The starting design is a 94-residue minibinder that lays a short strand along a strand of its target, a HicB family protein from the Parcubacteria group, and rests its helices against a helical face and nearby loops. All structures and binding effects described here come from computation rather than experiment.

Target: MNTTKKGEVRTIVFKEGNTWYGVALEFNIVVEGDEYEGVHFDLQEAIKGYVESLKKIRGTRTDAPHALNQLAEKEYETMWDNLQSKKPVPSPIQIKYFGVMRV

Starting binder: MKKRRKSKSNTRIRINFDPFFKLLLEDVDGESKEKKEEVKRLIKKAKKIVKGKSMTFDEYYDIFDDIFKDYEILFKIYLKNRKIFFGGRFFKKQ

Computed backbone of the complex, before any changes:
């Protein structure tokens, strides 16, 4: 469970069709673009900015757990579970990266 | 690993701005009831425009700049936080 003092966010970067997607599951952030490196970089920047903004919100104790521990869309939760269990993800999705980013 | 490559893509992002909007609301807490209602109205307008959409950082900037520019206190708070909220690598026109 993420807090304003420590946390981890699960990230997946994948290609579907001609579009790259980057997902931060606990924050419900989705980045899309034409190139892997741009999407991965912009996802990391969005994650950092999201956390930095939350640290500045007064009353973060009551709101930060919700904002930092959102339920991701079922598709992304299923994708994460398959990747953790080394199961294939549905075609035509091409996974390029998945991992945990400490925030 | 601190390596990064310079981005050339027109990446789009869908993001939950509710924490940012809450920050804006809290920073006007000491203002009159009339001003607080104006800020709430502007935030509701911004929420409606961006909800469920994937946009570039420049598109978000243009939308938020346009909505907030005419309310000086809110615009100052927005400008202070947009670099932090979107990270240190905003795509800006000089």

The binder's R12 and R14 form backbone hydrogen bonds with the target's E32 and V30, while I13 between them lies against V31. In the binder's first helix, L23 touches the target's I57, and K22 and D27 make salt bridges with D63 and R58. Farther along, binder residues I84, F85 and R89 meet the target's helical face. Each mutant is made from, and compared with, the best design so far, called the reference. Mutations always refer to the binder.

The first mutant combines T11Y and N16Q. T11, just before the binder's strand, hydrogen-bonds to and rests against the target's D42, while N16 only grazes N28 and Q70. Predicted binding is much weaker, and the mutant cannot be placed reliably on the target. Tyrosine may be too bulky for threonine's spot, although either mutation could be responsible.

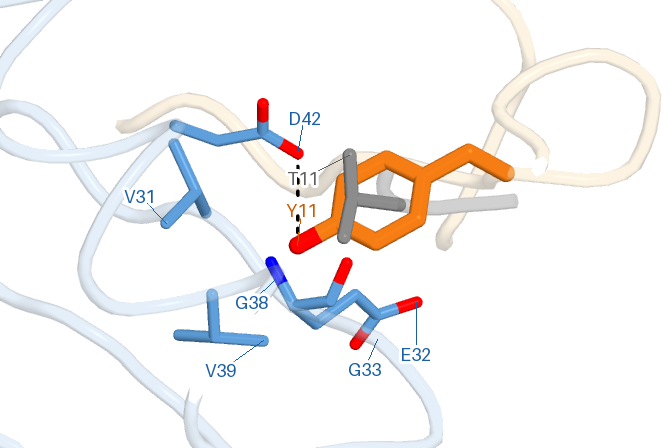
T11Y near the target's V31, V39 and D42, with the old side chain in gray, the new one in orange and target residues in blue. Dashes in these pictures mark polar contacts in a single prediction; a bond that most other predictions lack is treated as absent in the text.

R14F replaces an arginine that lies against the target's V30 and forms a salt bridge with E73. The predicted effect is negative, and no dependable binding arrangement emerges. Phenylalanine keeps the backbone groups needed for strand pairing, so the missing positive charge is a likely cause.

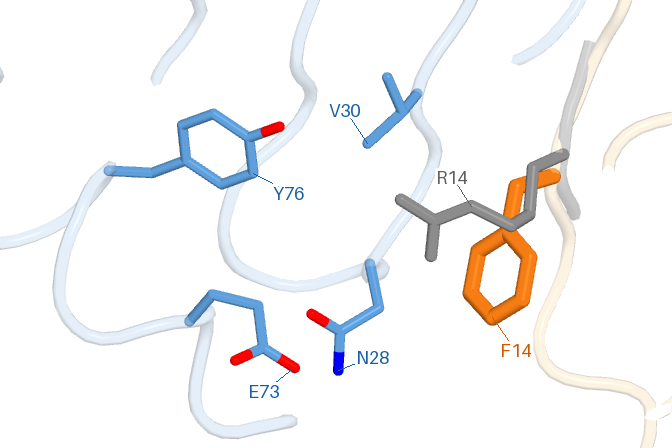
R14F with the target's N28, V30, E73 and Y76.

R12N changes the other arginine of the strand, which both pairs with the backbone of the target's E32 and leans against that residue. This mutant is a poorer predicted binder, with an uncertain position on the target. A short, neutral asparagine probably complements the glutamate less well than a long, positive arginine.

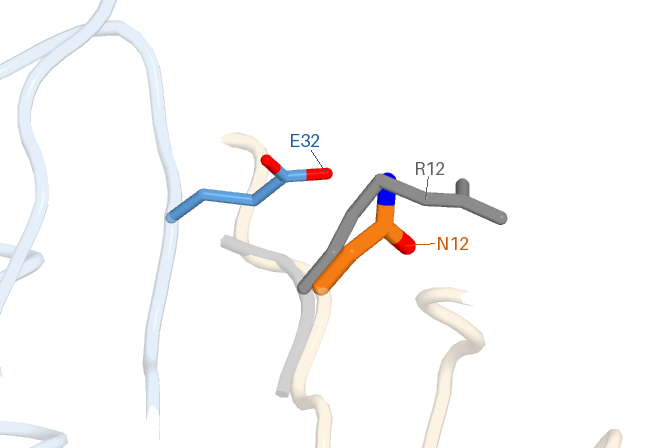
R12N beside the target's E32.

R12D alters the same neighbor of E32, together with F91L at a position without lasting target contact. The modelled interaction gets far weaker, leaving no trustworthy pose. Aspartate would put like charges side by side, which fits the asparagine result, but F91L may also contribute.

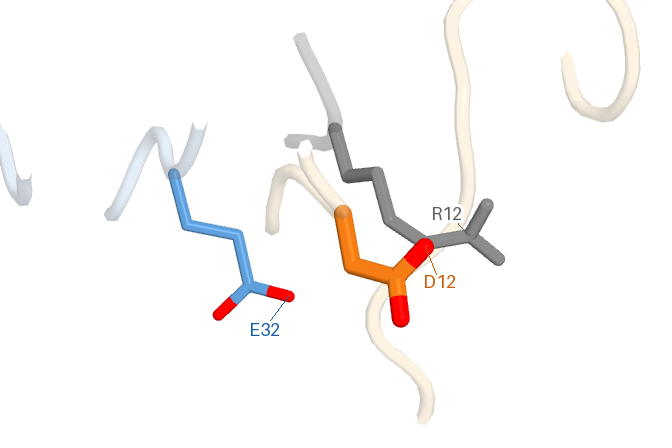
R12D and the target's E32, with the mutant laid onto the reference pose.

R14K returns to the partner of the target's V30 and E73, and comes with G87V in a loop where the glycine has no regular contact. Predicted binding is essentially unchanged. K14 keeps the backbone bond and the salt bridge but no longer packs against V30, and V87 reaches the target's K56. The binder shifts, its S54 hydrogen-bonding to E32 and its R82 meeting F41 and E45. These extra contacts bring no net gain.

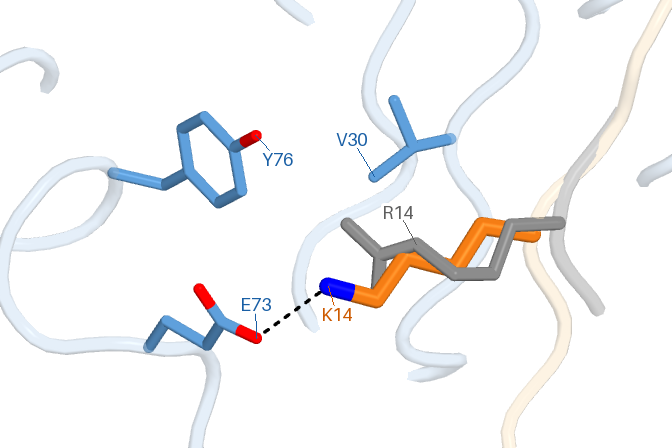
R14K among the target's V30, E73 and Y76.

In the next mutant, R14W replaces the arginine bridging to E73, and F85M replaces a ring that sits against the target's Y50. The pair is predicted to impair binding, and the complex is poorly defined. Tryptophan, like phenylalanine, cannot make the salt bridge, though the share due to F85M is unknown.

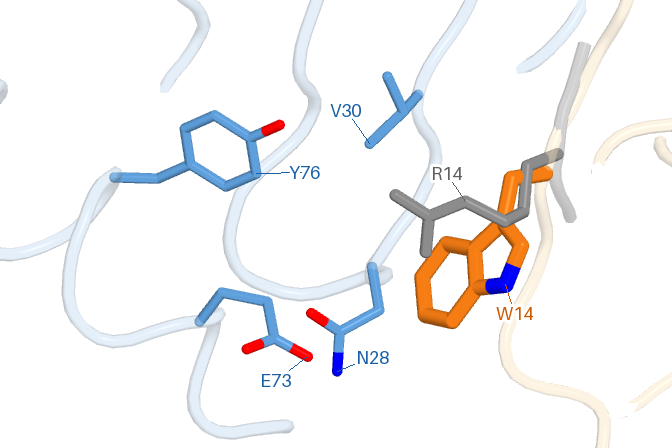
R14W with the target's N28, V30, E73 and Y76.

N16E alters the loop residue that brushes the target's N28 and Q70, while D27Y replaces the aspartate paired with R58. Predicted binding is weaker, with no reliable placement. Losing that ion pair could matter, as could adding negative charge near the target's acidic strand region.

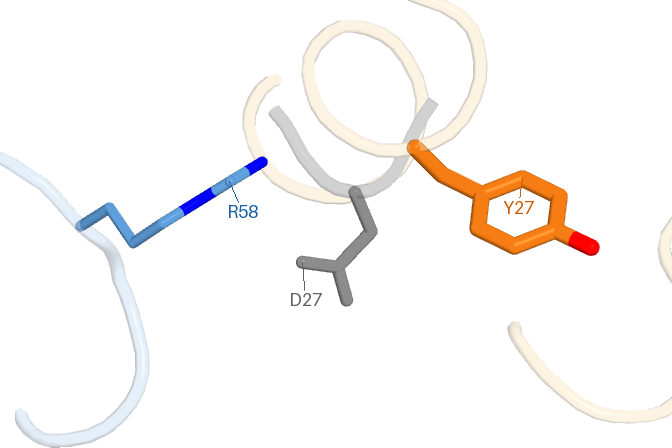
D27Y and the target's R58, with the mutant laid onto the reference pose.

F85Y adds a hydroxyl to the ring resting on the target's Y50. The predicted effect is about neutral. The pose moves, and Y85 hydrogen-bonds to E52 instead of packing against Y50, apparently trading one useful contact for another of similar worth.

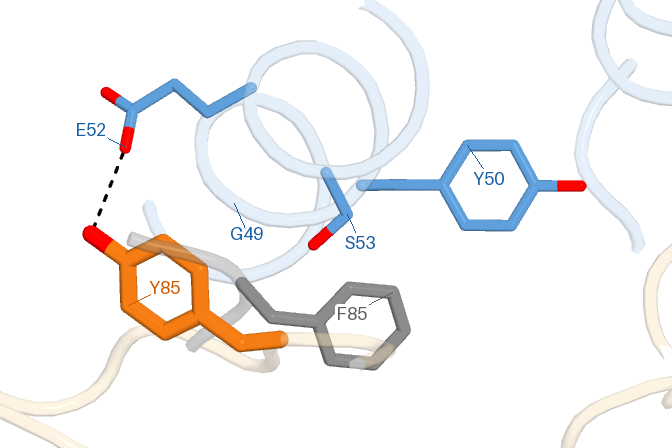
F85Y near the target's G49, Y50, E52 and S53.

R4H changes a residue with no persistent target contact, and the accompanying L23A shortens the leucine that touches the target's I57. The modelled interaction gets weaker, and its geometry is unclear. Lost hydrophobic contact at position 23 is the more obvious explanation, but neither mutation is tested alone.

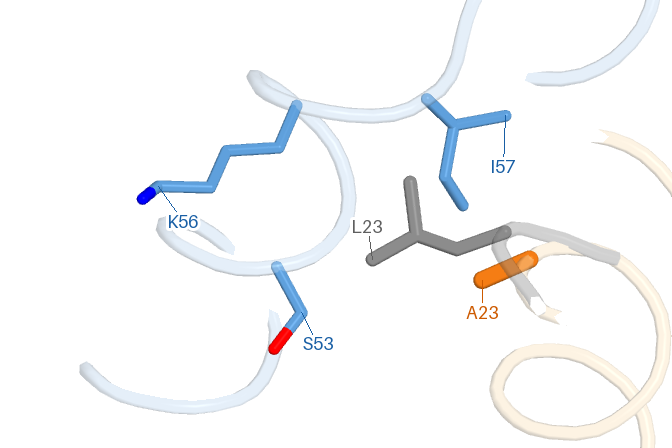
L23A near the target's S53, K56 and I57, with the mutant laid onto the reference pose.

R14W appears again, now with P19M, replacing both the partner of E73 and a helix proline that touches the target's A67. The result is a poorer predicted binder without a convincing pose. Every mutant with an aromatic residue at position 14 has fared poorly, which points to the charge, although P19M may have its own cost.

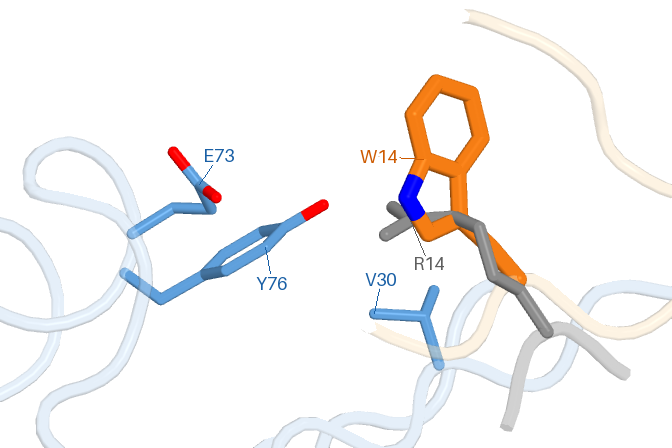
R14W beside the target's V30, E73 and Y76.

S54F puts a large ring on a binder loop where serine only skims the target's E32. Predicted binding is much stronger, and this mutant becomes the reference. F54 lies across V30 and E32, probably covering strand surface that serine leaves exposed. As the binder resettles, its T11 gains contact with V31 and its F86 with G49 and Y50, while R12 stops packing against E32.

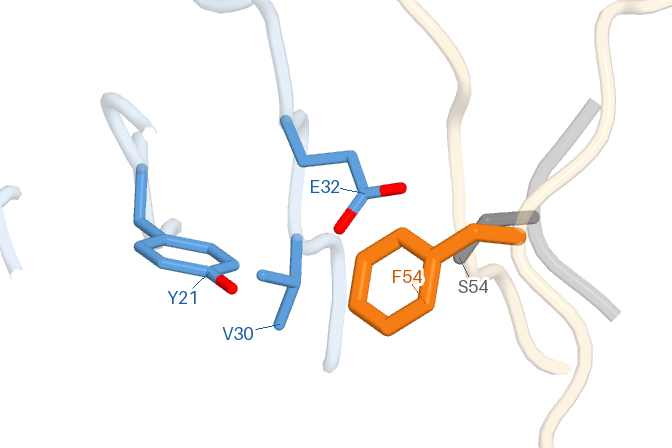
S54F with the target's Y21, V30 and E32.

With F54 carried forward, F86S and F90G remove two rings from the target's helical face. F86 touches A46, G49 and Y50 and makes a backbone hydrogen bond to S53, while F90 touches D42, E45 and A46. The predicted effect is negative. Neither replacement holds a target contact, and in the shifted pose the binder's I15 leaves I29 and Y50, and I84 leaves K56. New contacts from its F20 and K22 evidently do not compensate. The small A46 and G49 probably leave room that large side chains fill well.

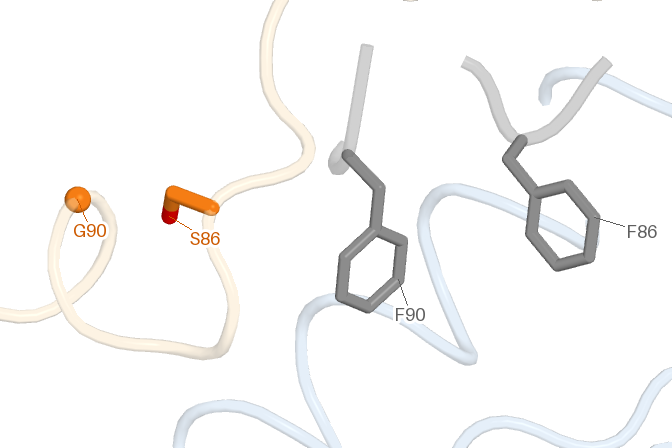
F86S and F90G, with the reference binder laid onto the new pose and no target residue close enough to be drawn.

R14K is now made alone, at the arginine contacting the target's V30 and E73. Predicted binding stays about level. Lysine preserves the backbone bond, the packing and the salt bridge, while elsewhere the binder's F54 picks up Y21 and L23 loses R61. This supports the idea that a flexible, positive side chain is what position 14 needs.

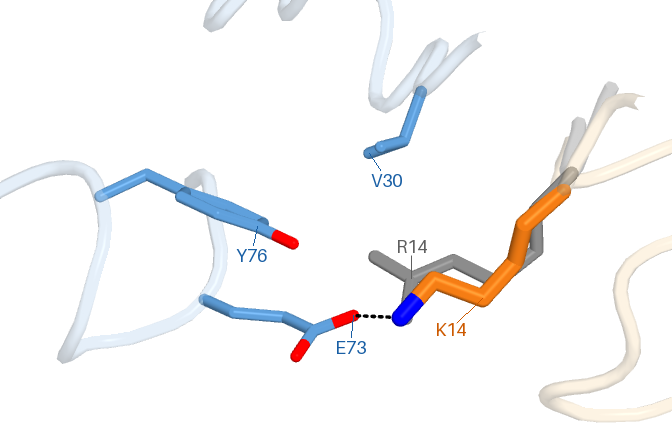
R14K with the target's V30, E73 and Y76.

R5E reverses a charge near the binder's N-terminus, where the arginine has no sustained target contact. The modelled interaction hardly changes. Glutamate finds no partner either, and although the binder's L23 slips off R61, position 5 seems to matter little.

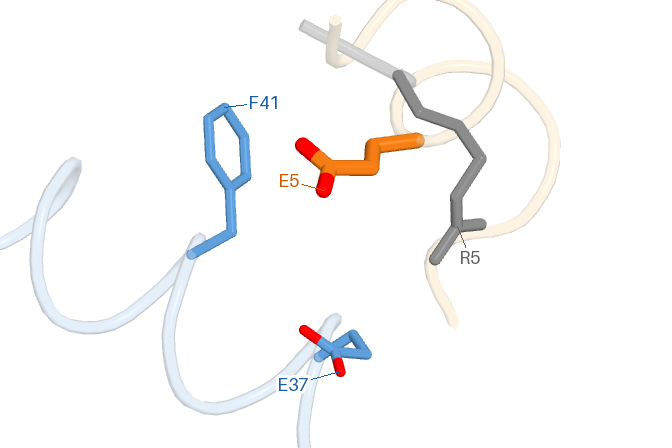
R5E near the target's E37 and F41, with the reference binder laid onto the new pose.

F54I exchanges the ring covering the target's V30 and E32 for a branched aliphatic side chain. It is predicted to impair binding severely. I54 retains only E32, and the binder moves: R12 regains its packing on E32, but T11 loses V31 and V39, and I15 loses I29. Hydrophobicity alone seems insufficient, since isoleucine, like serine, lacks the ring's breadth and reach.

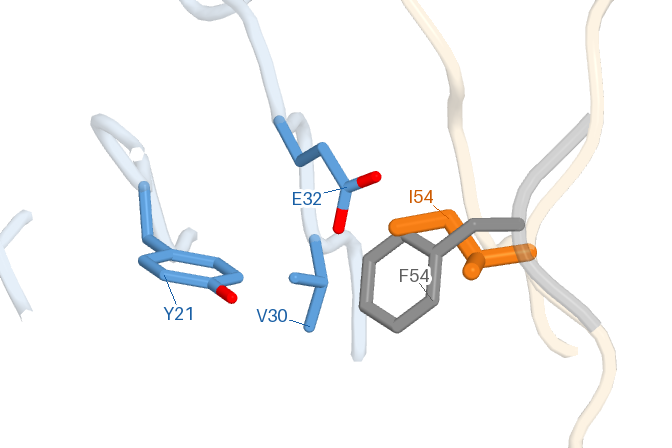
F54I with the target's Y21, V30 and E32.

E26Q neutralizes a helix glutamate that rests against the target's R61, and F57Y adds a hydroxyl to a ring with no stable target contact. This mutant is a better predicted binder and becomes the reference. Q26 hydrogen-bonds to the backbone of K56 and R58 and nestles against I57 and R58, while the binder's Y57 meets D42. In the adjusted pose, P19 moves from A67 to Y50 and L54, and K22 reaches I57, though R14 loses its packing on V30 and N16 a hydrogen bond to Q70. Glutamine can donate hydrogen bonds that glutamate cannot, and it removes a charge that began close to the target's D63. Either mutation, or both, could account for the gain.

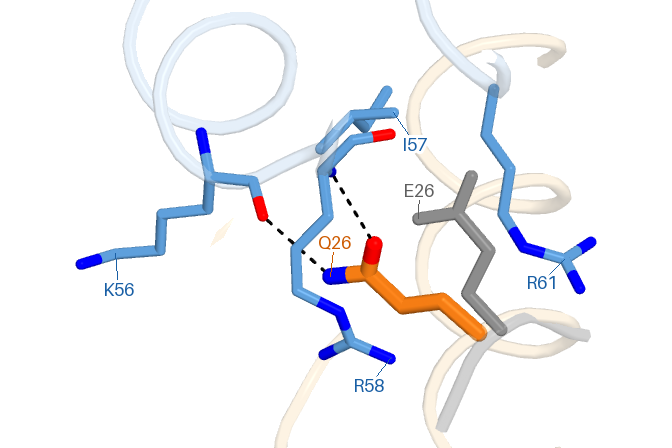
E26Q with the target's K56, I57, R58 and R61, and the reference binder laid onto the new pose.

The best design overall carries E26Q, S54F and F57Y. Its predicted binding is far stronger than that of the start, and its interface is modelled with confidence.

Final binder: MKKRRKSKSNTRIRINFDPFFKLLLQDVDGESKEKKEEVKRLIKKAKKIVKGKFMTYDEYYDIFDDIFKDYEILFKIYLKNRKIFFGGRFFKKQ

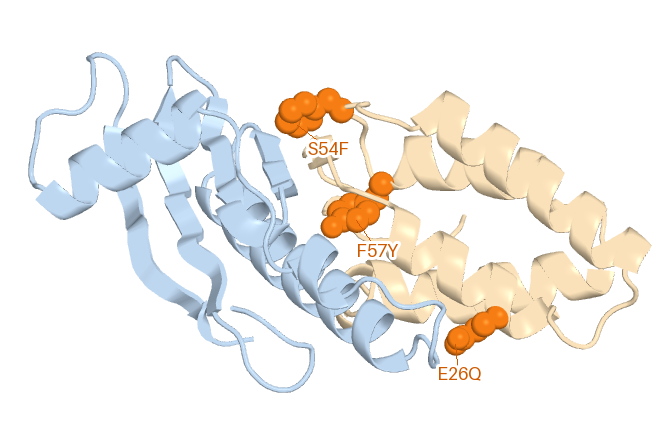
The whole final complex, with the target in pale blue, the binder in pale orange and the side chains that differ from the start as orange spheres.

For this target, the predictions favor a binder strand paired with V30 and E32, with arginine at binder position 12 and arginine or lysine at 14 to meet E73. The clearest gain comes from an aromatic ring at 54, spanning V30 and E32. On the target's helical face, they favor small polar T11 and, tentatively, Y57 beside D42, with nonpolar I15, P19 and F85 around Y50, although 85 also accepts tyrosine. Near the target's I57 and R58, leucine at 23 and glutamine at 26 look suitable, on evidence from paired mutations. They disfavor aromatic residues at 14, short neutral or acidic residues at 12, serine or isoleucine at 54, and removing the rings at 86 and 90 together.